Client: Which surface of the target does this minibinder cover?

Consultant: A patch of mostly nonpolar strand residues and neighbouring loops, dotted with charges, on a class II aldolase/adducin N-terminal domain-containing protein from unclassified Thermoplasmatales. All structures and binding outcomes here are computed, not measured.

Client: The target sequence is: MHRFNFKNFSFQTFYLSKEICNCPQIPEVLLTIKKLKTLDILKDILEISISMKYGKRILINARNTNFDEIKAVDFLEIVDYDPLKKVLLVMGIKEPLIETPIHWIIHHARDEVKAIIQINNKIFIEKFQKKLPITNKEYQSGTLEQAKEILFKLRNNKMVGIKNQGLLFVGNNLKEVEDLVINKFEELI

The 89-residue starting binder is: MDRREYDQLTRFQRLILRAALQPRDPELFVFLFNYAKDRFDDRSFRILKRFLRERRGDFFDRYFQKPDEFFRERRRVLRELFSIDFDDD

A model of the two together, with the target as the first chain:
Amino acid sequence: MHRFNFKNFSFQTFYLSKEICNCPQIPEVLLTIKKLKTLDILKDILEISISMKYGKRILINARNTNFDEIKAVDFLEIVDYDPLKKVLLVMGIKEPLIETPIHWIIHHARDEVKAIIQINNKIFIEKFQKKLPITNKEYQSGTLEQAKEILFKLRNNKMVGIKNQGLLFVGNNLKEVEDLVINKFEELI
Amino acid sequence: MDRREYDQLTRFQRLILRAALQPRDPELFVFLFNYAKDRFDDRSFRILKRFLRERRGDFFDRYFQKPDEFFRERRRVLRELFSIDFDDD
């Protein structure tokens, strides 16, 4: 796993319970991953985080997910995050991704954002230069500084390139975000 | 009072209370208490407070005499940092 800058940003994770996630939206996430893998440019290099609002919590995939064999154990529910104390409260088994706080912040800051797809491959920053907004600086993943610029770029857009990290897409539901991803990657053909 | 009130909490609310009763980390206790203050209805929060006061009295009184300051500070920072308005509810 090529997670960049893990040592430079940290948050504490507390597990309210260590139980396999029982979110009914998991099958929908699995279908989206299958659909994204049908794109030739993504099929062998897909590194992704997907999150969805689920009631008052957020469903998100965890670290060390095998995208060829995703199971319920590969998901967490985010109960809350405190960005000042850098404390993340979850339910689930596995460890959260380093970008998990960013997903929480975006969902919490923008009520209309109910789904996020983040594609963690920086090669696409160059390929999408001038085709979507890109953050002005390189930020440590998960930081408030990163979140602030991402949110600023998303005021008028549903997608943003995160310099040196990858692409982030947002929308009101997972199907909308899936369509945004597919349509944007079809522009490269 | 103990069993009947506990049974009035939802399963999720009981998870929060049980985690807050395991007091090894003061930051976790603070986080869970303030989560409940923000997210529980008034009746459920009063039940949680009573259980915590009974079982975590010294710890509760020491760290939570002014819990409203915690929420005001968190909300203020999020408002300033992200340029968003939170509901006052």
């Amino acid at each position: 796993m090529h997670r960049f800058n893990f040592k430079n940003f940290s948050f504490q994770t507390f597990y309210l319970s260590k139980e396999i996630c029982n979110c009914p939206q998991i099958p929908e996430v699995l279908l989206t991953i299958k659909k994204l893998k049908t794109l030739d440019i993504l099929k062998d290099i897909l590194e992704i985080s997907i999150s969805m609002k689920y009631g008052k919590r957020i469903l998100i995939n965890a670290r060390n997910t095998n995208f060829d064999e995703i199971k319920a154990v590969d998901f967490l529910e985010i109960v809350d995050y405190d960005p000042l104390k850098k404390v993340l409260l979850v339910m689930g088994i596995k460890e959260p991704l380093i970008e998990t706080p960013i997903h929480w912040i975006i969902h919490h800051a923008r009520d209309e954002v109910k789904a996020i797809i983040q594609i963690n491959n920086k090669i696409f920053i160059e390929k999408f230069q001038k085709k979507l907004p890109i953050t002005n600086k390189e930020y440590q993943s998960g930081t408030l500084e990163q979140a602030k610029e991402i949110l600023f770029k998303l005021r008028n857009n549903k997608m943003v390139g995160i310099k040196n990290q990858g692409l982030l897409f947002v929308g009101n539901n997972l199907k909308e975000v899936e369509d945004l991803v597919i349509n944007k990657f079809e522009e490269l053909i | 009072m103990d069993r009947r009130e506990y049974d009035q909490l939802t399963r999720f609310q009981r998870l929060i209370l049980r985690a807050a009763l395991q007091p090894r980390d003061p930051e976790l206790f603070v986080f869970l208490f303030n989560y409940a203050k923000d997210r529980f209805d008034d009746r459920s929060f009063r039940i949680l407070k009573r259980f915590l006061r009974e079982r975590r009295g010294d710890f509760f009184d020491r760290y939570f005499q002014k819990p409203d300051e915690f929420f005001r500070e968190r909300r203020r920072v999020l408002r300033e940092l992200f340029s968003i308005d939170f509901d006052d509810d």

What's the binding outcome of lysine in place of the binder's Phe82?

Consultant: A predicted improvement. On helix 6, phenylalanine only grazes target Ile105, whereas lysine rests against target Ala109 and forms a salt bridge with Asp111. Charge seems to suit this polar edge. The mutant becomes the incumbent, the design that further substitutions build on.

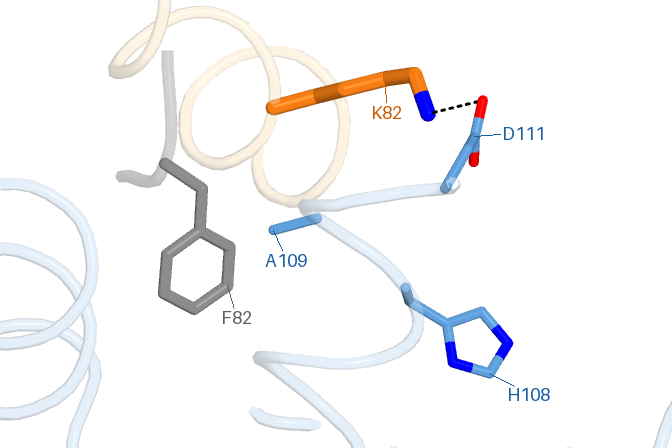
Lysine (orange) in place of Phe82 (gray), with target His108, Ala109 and Asp111 (blue). These views use one predicted model apiece and draw its polar contacts as dashes; the text goes by what most predictions agree on, which may be fewer bonds.

Client: Claim: asparagine in place of Arg74, with threonine in place of Asp85, beats the incumbent. Agree or disagree?

Consultant: Disagree; predicted binding is worse. Arg74, on helix 6, pairs with target Asp80, hydrogen-bonds to the Tyr81 backbone and touches Trp104. Asparagine only hydrogen-bonds to target Asp82. In the binder's tail, threonine forfeits a salt bridge with target Arg110. Either loss could matter.

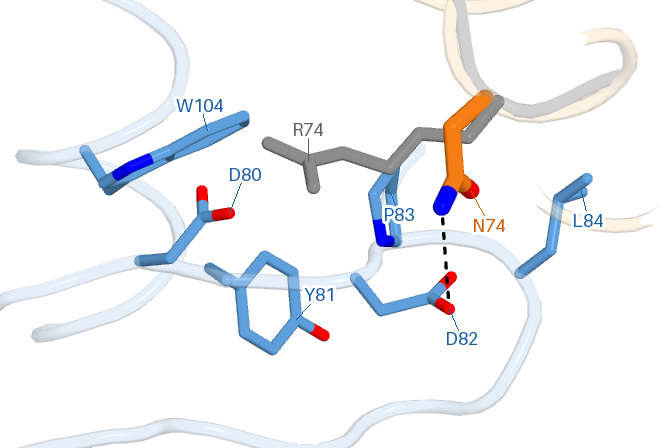
Asparagine in place of Arg74, with target Asp80, Tyr81, Asp82 and Trp104.

Client: Estimate whether valine in place of Phe12, with asparagine in place of Lys82, improves, impairs or maintains binding.

Consultant: Likely impairs it, greatly. Phe12, on helix 2, covers target Leu16 and Val79, while Lys82 pairs with target Asp111. The mutant cannot be placed reliably, so blaming lost bulk or charge is inference.

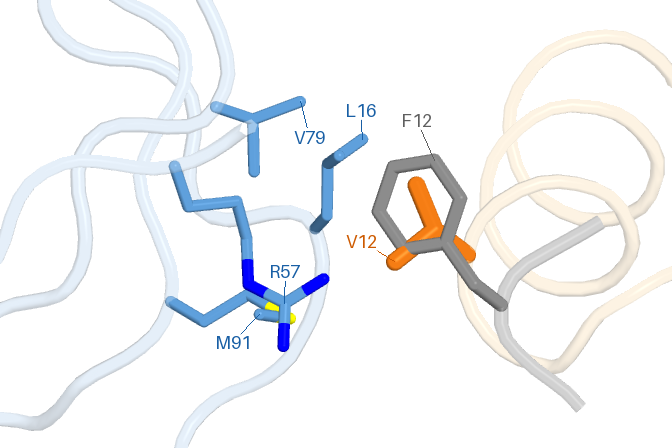
Valine in place of Phe12, with target Leu16, Arg57, Val79 and Met91.

Client: Does isoleucine in place of Leu15, with leucine in place of Val77, improve recognition of the target?

Consultant: Yes, predicted recognition improves, and both carry forward. On helix 2, position 15 keeps target Leu16 and trades Ser17 for Met91. On helix 6, the longer leucine adds target Pro83 to Leu84 and Leu144. Either may improve the nonpolar fit.

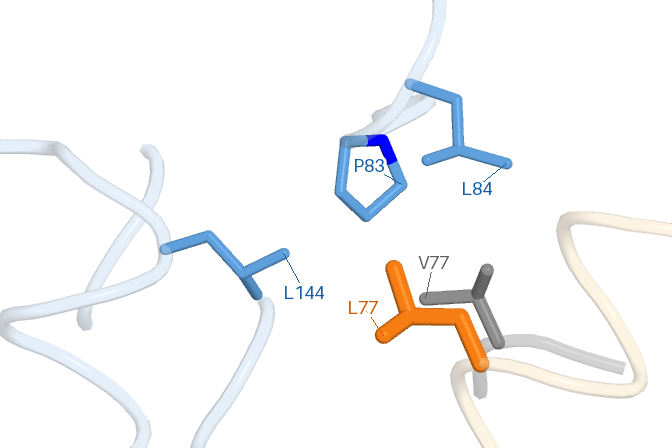
Leucine in place of Val77, with target Pro83, Leu84 and Leu144.

Client: Can you tell me whether asparagine in place of both Leu77 and Asp88 improves or worsens binding?

Consultant: It worsens predicted binding sharply. Asn77 keeps target Leu84 but loses Pro83 and Leu144, while position 88, previously free, just brushes target Arg155. A polar amide in a greasy patch is the likelier culprit, though it isn't tested alone.

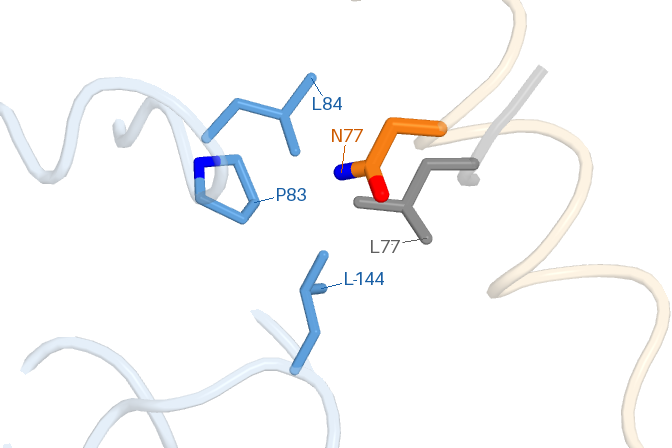
Asparagine in place of Leu77, with target Pro83, Leu84 and Leu144.

Client: What's the outcome of asparagine in place of Asp25?

Consultant: No meaningful shift is predicted, so the incumbent stays. Either loop residue only skims target Phe14, suggesting the charge matters little.

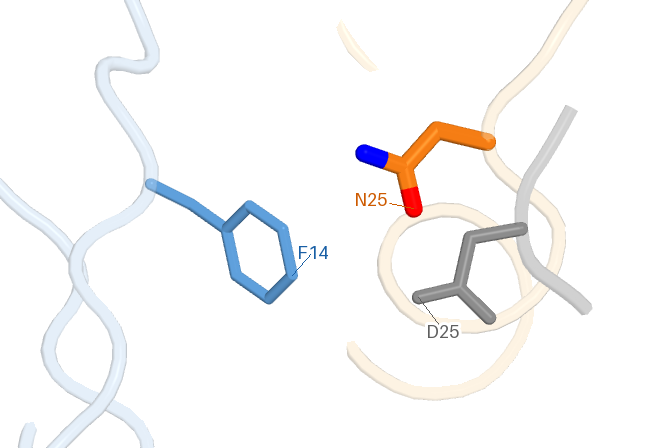
Asparagine in place of Asp25, with target Phe14.

Client: Claim: histidine in place of Phe70 makes a better binder. Agree or disagree?

Consultant: Disagree; it is modelled to bind worse. Phe70, on helix 6, lies against target Lys85. Histidine keeps that contact, adds target Leu84 and hydrogen-bonds to Asp82, but binder Arg74 loses target Trp104, and binder Leu81 its backbone hydrogen bond to target Arg110. Perhaps the new bond doesn't repay stripping water from a polar ring.

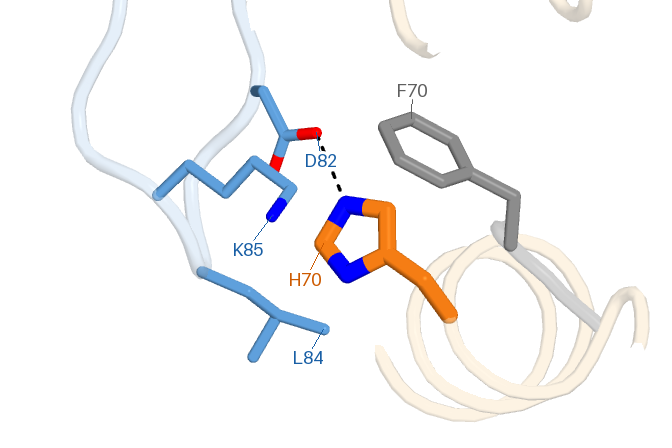
Histidine in place of Phe70, with target Asp82, Leu84 and Lys85.

Client: Estimate the effect of lysine in place of Tyr35, with glutamine in place of Glu80.

Consultant: Likely impairs binding severely. Tyr35, on helix 3, covers target Val79 and Asp80. Lysine pairs with that aspartate and reaches target Leu89 but leaves Val79. Glutamine drops helix 6's salt bridge to target Lys148, and the binder shifts. The new charge pair apparently cannot compensate.

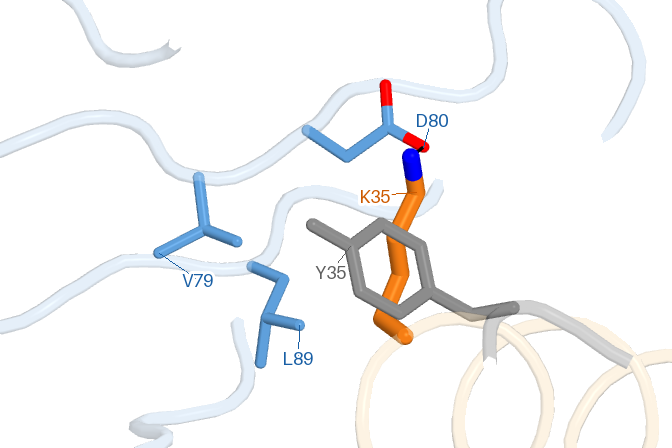
Lysine in place of Tyr35, with target Val79, Asp80 and Leu89.

Client: Does phenylalanine in place of Arg74 improve recognition?

Consultant: No, predicted recognition is far worse. The incumbent's arginine bridges target Asp80 and Asp82 and hydrogen-bonds to the Tyr81 backbone. A phenyl ring can do neither, which may be why no dependable bound arrangement emerges.

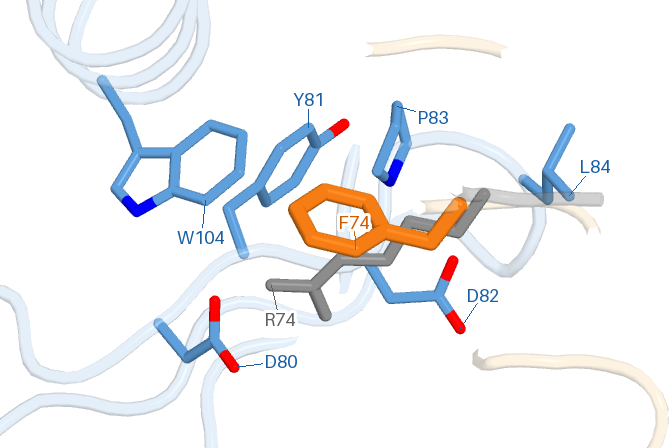
Phenylalanine in place of Arg74, with target Asp80, Tyr81, Asp82 and Trp104.

Client: Does leucine in place of Val30 improve or worsen binding?

Consultant: It improves predicted binding and joins the incumbent. Neither side chain on helix 3 steadily touches the target, so direct contacts don't explain it. Nearby binder Leu32 gains target Phe14, possibly through a small adjustment of the helix.

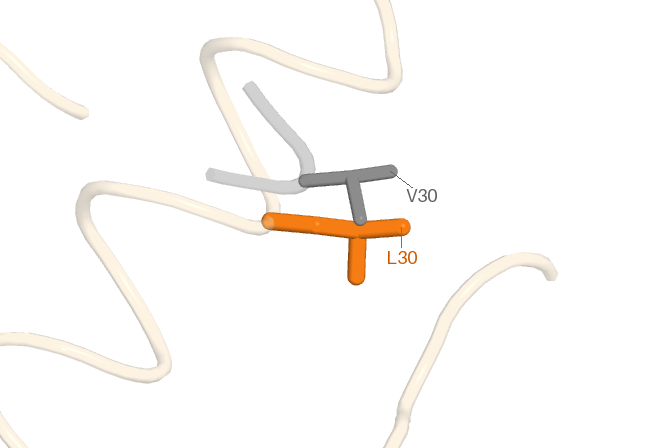
Leucine in place of Val30, with no target residue close enough to draw.

Client: What's the outcome of lysine in place of Phe12?

Consultant: A large predicted reduction. The ring sits against target Arg57, Val79 and Met91, and lysine exchanges all that for a salt bridge with target Glu77. The site appears to need nonpolar bulk.

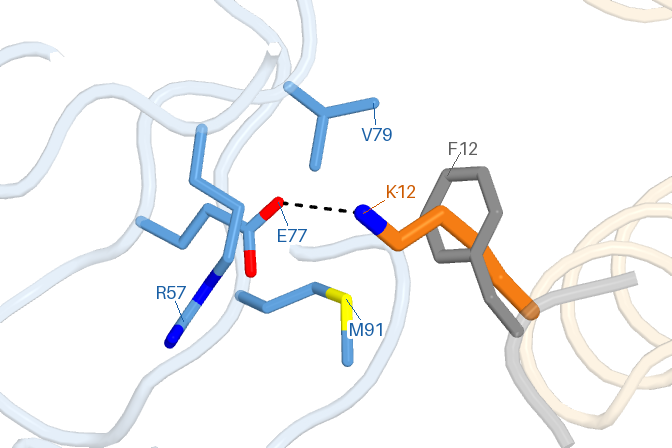
Lysine in place of Phe12, with target Arg57, Glu77, Val79 and Met91.

Client: Claim: arginine in place of Gln22, with glutamate in place of Asp68, beats the incumbent. Agree or disagree?

Consultant: Agree, it is predicted to bind better, and both are kept. Gln22, on helix 2, has no lasting contact, whereas arginine lies on target Phe14 and hydrogen-bonds to the backbone of Tyr15 and Leu16. Position 68 stays off the target either way, so arginine's reach is the plausible cause, though it isn't isolated.

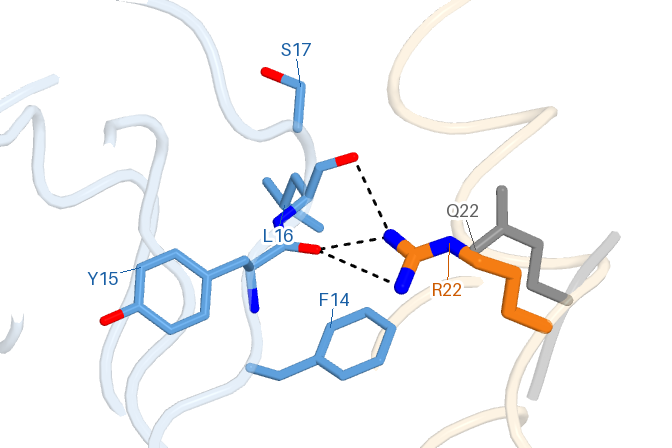
Arginine in place of Gln22, with target Phe14, Tyr15 and Leu16.

Client: Estimate the effect of leucine in place of Ala19, with histidine in place of Phe70.

Consultant: Likely impairs binding greatly. Ala19, on helix 2, meets target Leu16, and Phe70 meets target Lys85. Leucine may crowd its neighbour, compounding a histidine already unfavorable alone, but there is no trustworthy complex to confirm that.

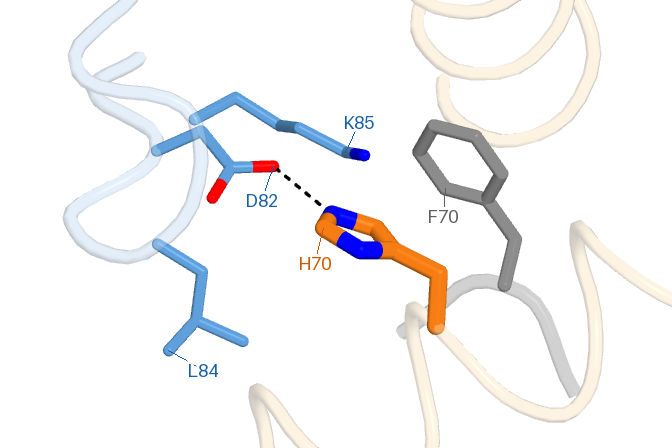
Histidine in place of Phe70, with target Asp82, Leu84 and Lys85.

Client: Does threonine in place of Pro23, with histidine in place of Phe70, improve recognition?

Consultant: No, computed recognition falls steeply. The loop proline touches target Phe14, while threonine doesn't, and binder Arg22 loses its bond to target Tyr15. Histidine again bonds to target Asp82. Proline's rigidity may help position the end of helix 2.

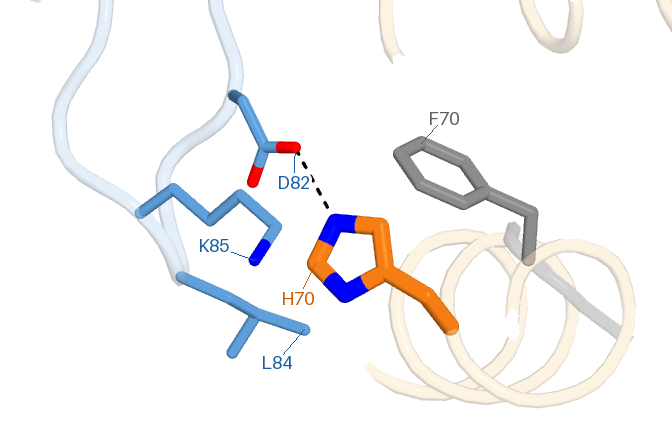
Histidine in place of Phe70, beside target Asp82, Leu84 and Lys85.

Client: On this incumbent, does asparagine in place of Asp25 improve or worsen binding?

Consultant: Neither; the prediction looks neutral, and aspartate stays. With either residue, this position has no stable target contact.

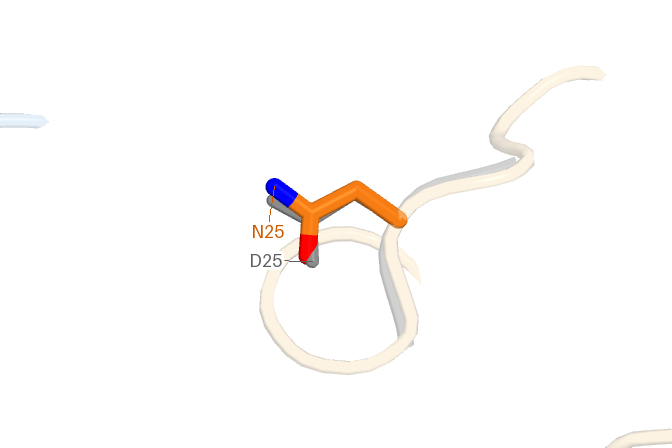
Asparagine in place of Asp25, with no target residue close enough to draw.

Client: What's the outcome of leucine in place of Glu5, with histidine in place of Phe70?

Consultant: A large reduction in expected binding. Position 5, on helix 1, has no steady contact before or after. Histidine bonds to target Asp82 once more, while binder Ile15 and Phe31 lose target Ser17 and Asp80, respectively. The contacts don't clearly explain so large a drop.

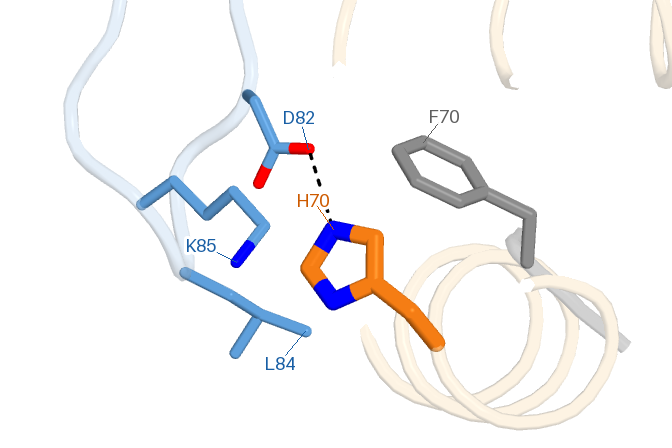
Histidine in place of Phe70, near target Asp82, Leu84 and Lys85.

Client: Claim: lysine in place of Phe12, with threonine in place of Pro23, beats the incumbent. Agree or disagree?

Consultant: Disagree; predicted binding is far worse. No reliable placement emerges. Presumably the mutant sacrifices both the aromatic contact with target Arg57, Val79 and Met91 and proline's contact with target Phe14.

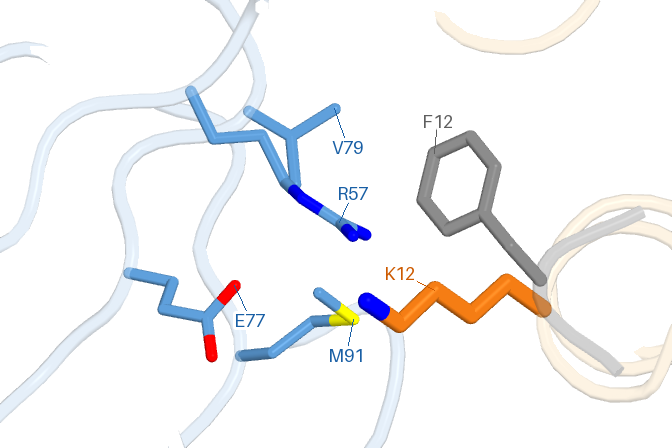
Lysine in place of Phe12, laid onto the incumbent's pose, with target Arg57, Glu77, Val79 and Met91.

Client: Which design is best overall?

Consultant: The incumbent carrying Ile15, Arg22, Leu30, Glu68, Leu77 and Lys82. It is predicted to bind far better than the start, with a confidently modelled interface. Its sequence is: MDRREYDQLTRFQRIILRAALRPRDPELFLFLFNYAKDRFDDRSFRILKRFLRERRGDFFDRYFQKPEEFFRERRRLLRELKSIDFDDD

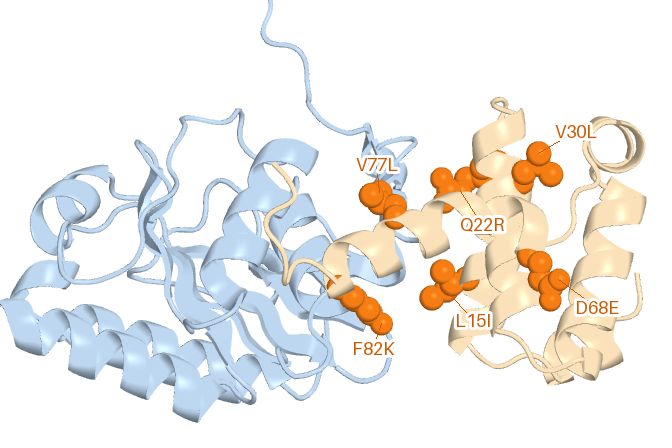
The final complex, with the target pale blue, the binder pale orange and substituted side chains as orange spheres.

Client: What does this target want from a binder?

Consultant: The predictions favor nonpolar cover for its strands and adjoining loop: an aromatic ring at binder position 12 over target Val79 and Met91, Ile15 and Ala19 against target Leu16, and Phe31 and Tyr35 around target Asp80. Beside target Phe14, they favor binder Pro23 and an arginine at 22 that reaches the target's backbone.

Along helix 6, they favor phenylalanine over histidine at 70, arginine at 74 for target Asp80, leucine at 77 for target Pro83, Leu84 and Leu144, and lysine at 82 for target Asp111. Leucine at 30 seems to help indirectly. Single substitutions support the choices at 12, 30, 70, 74 and 82; the others rest on paired changes or contacts alone.

They disfavor removing Arg74 or putting polar groups at the nonpolar contacts, even when that adds a hydrogen bond or salt bridge.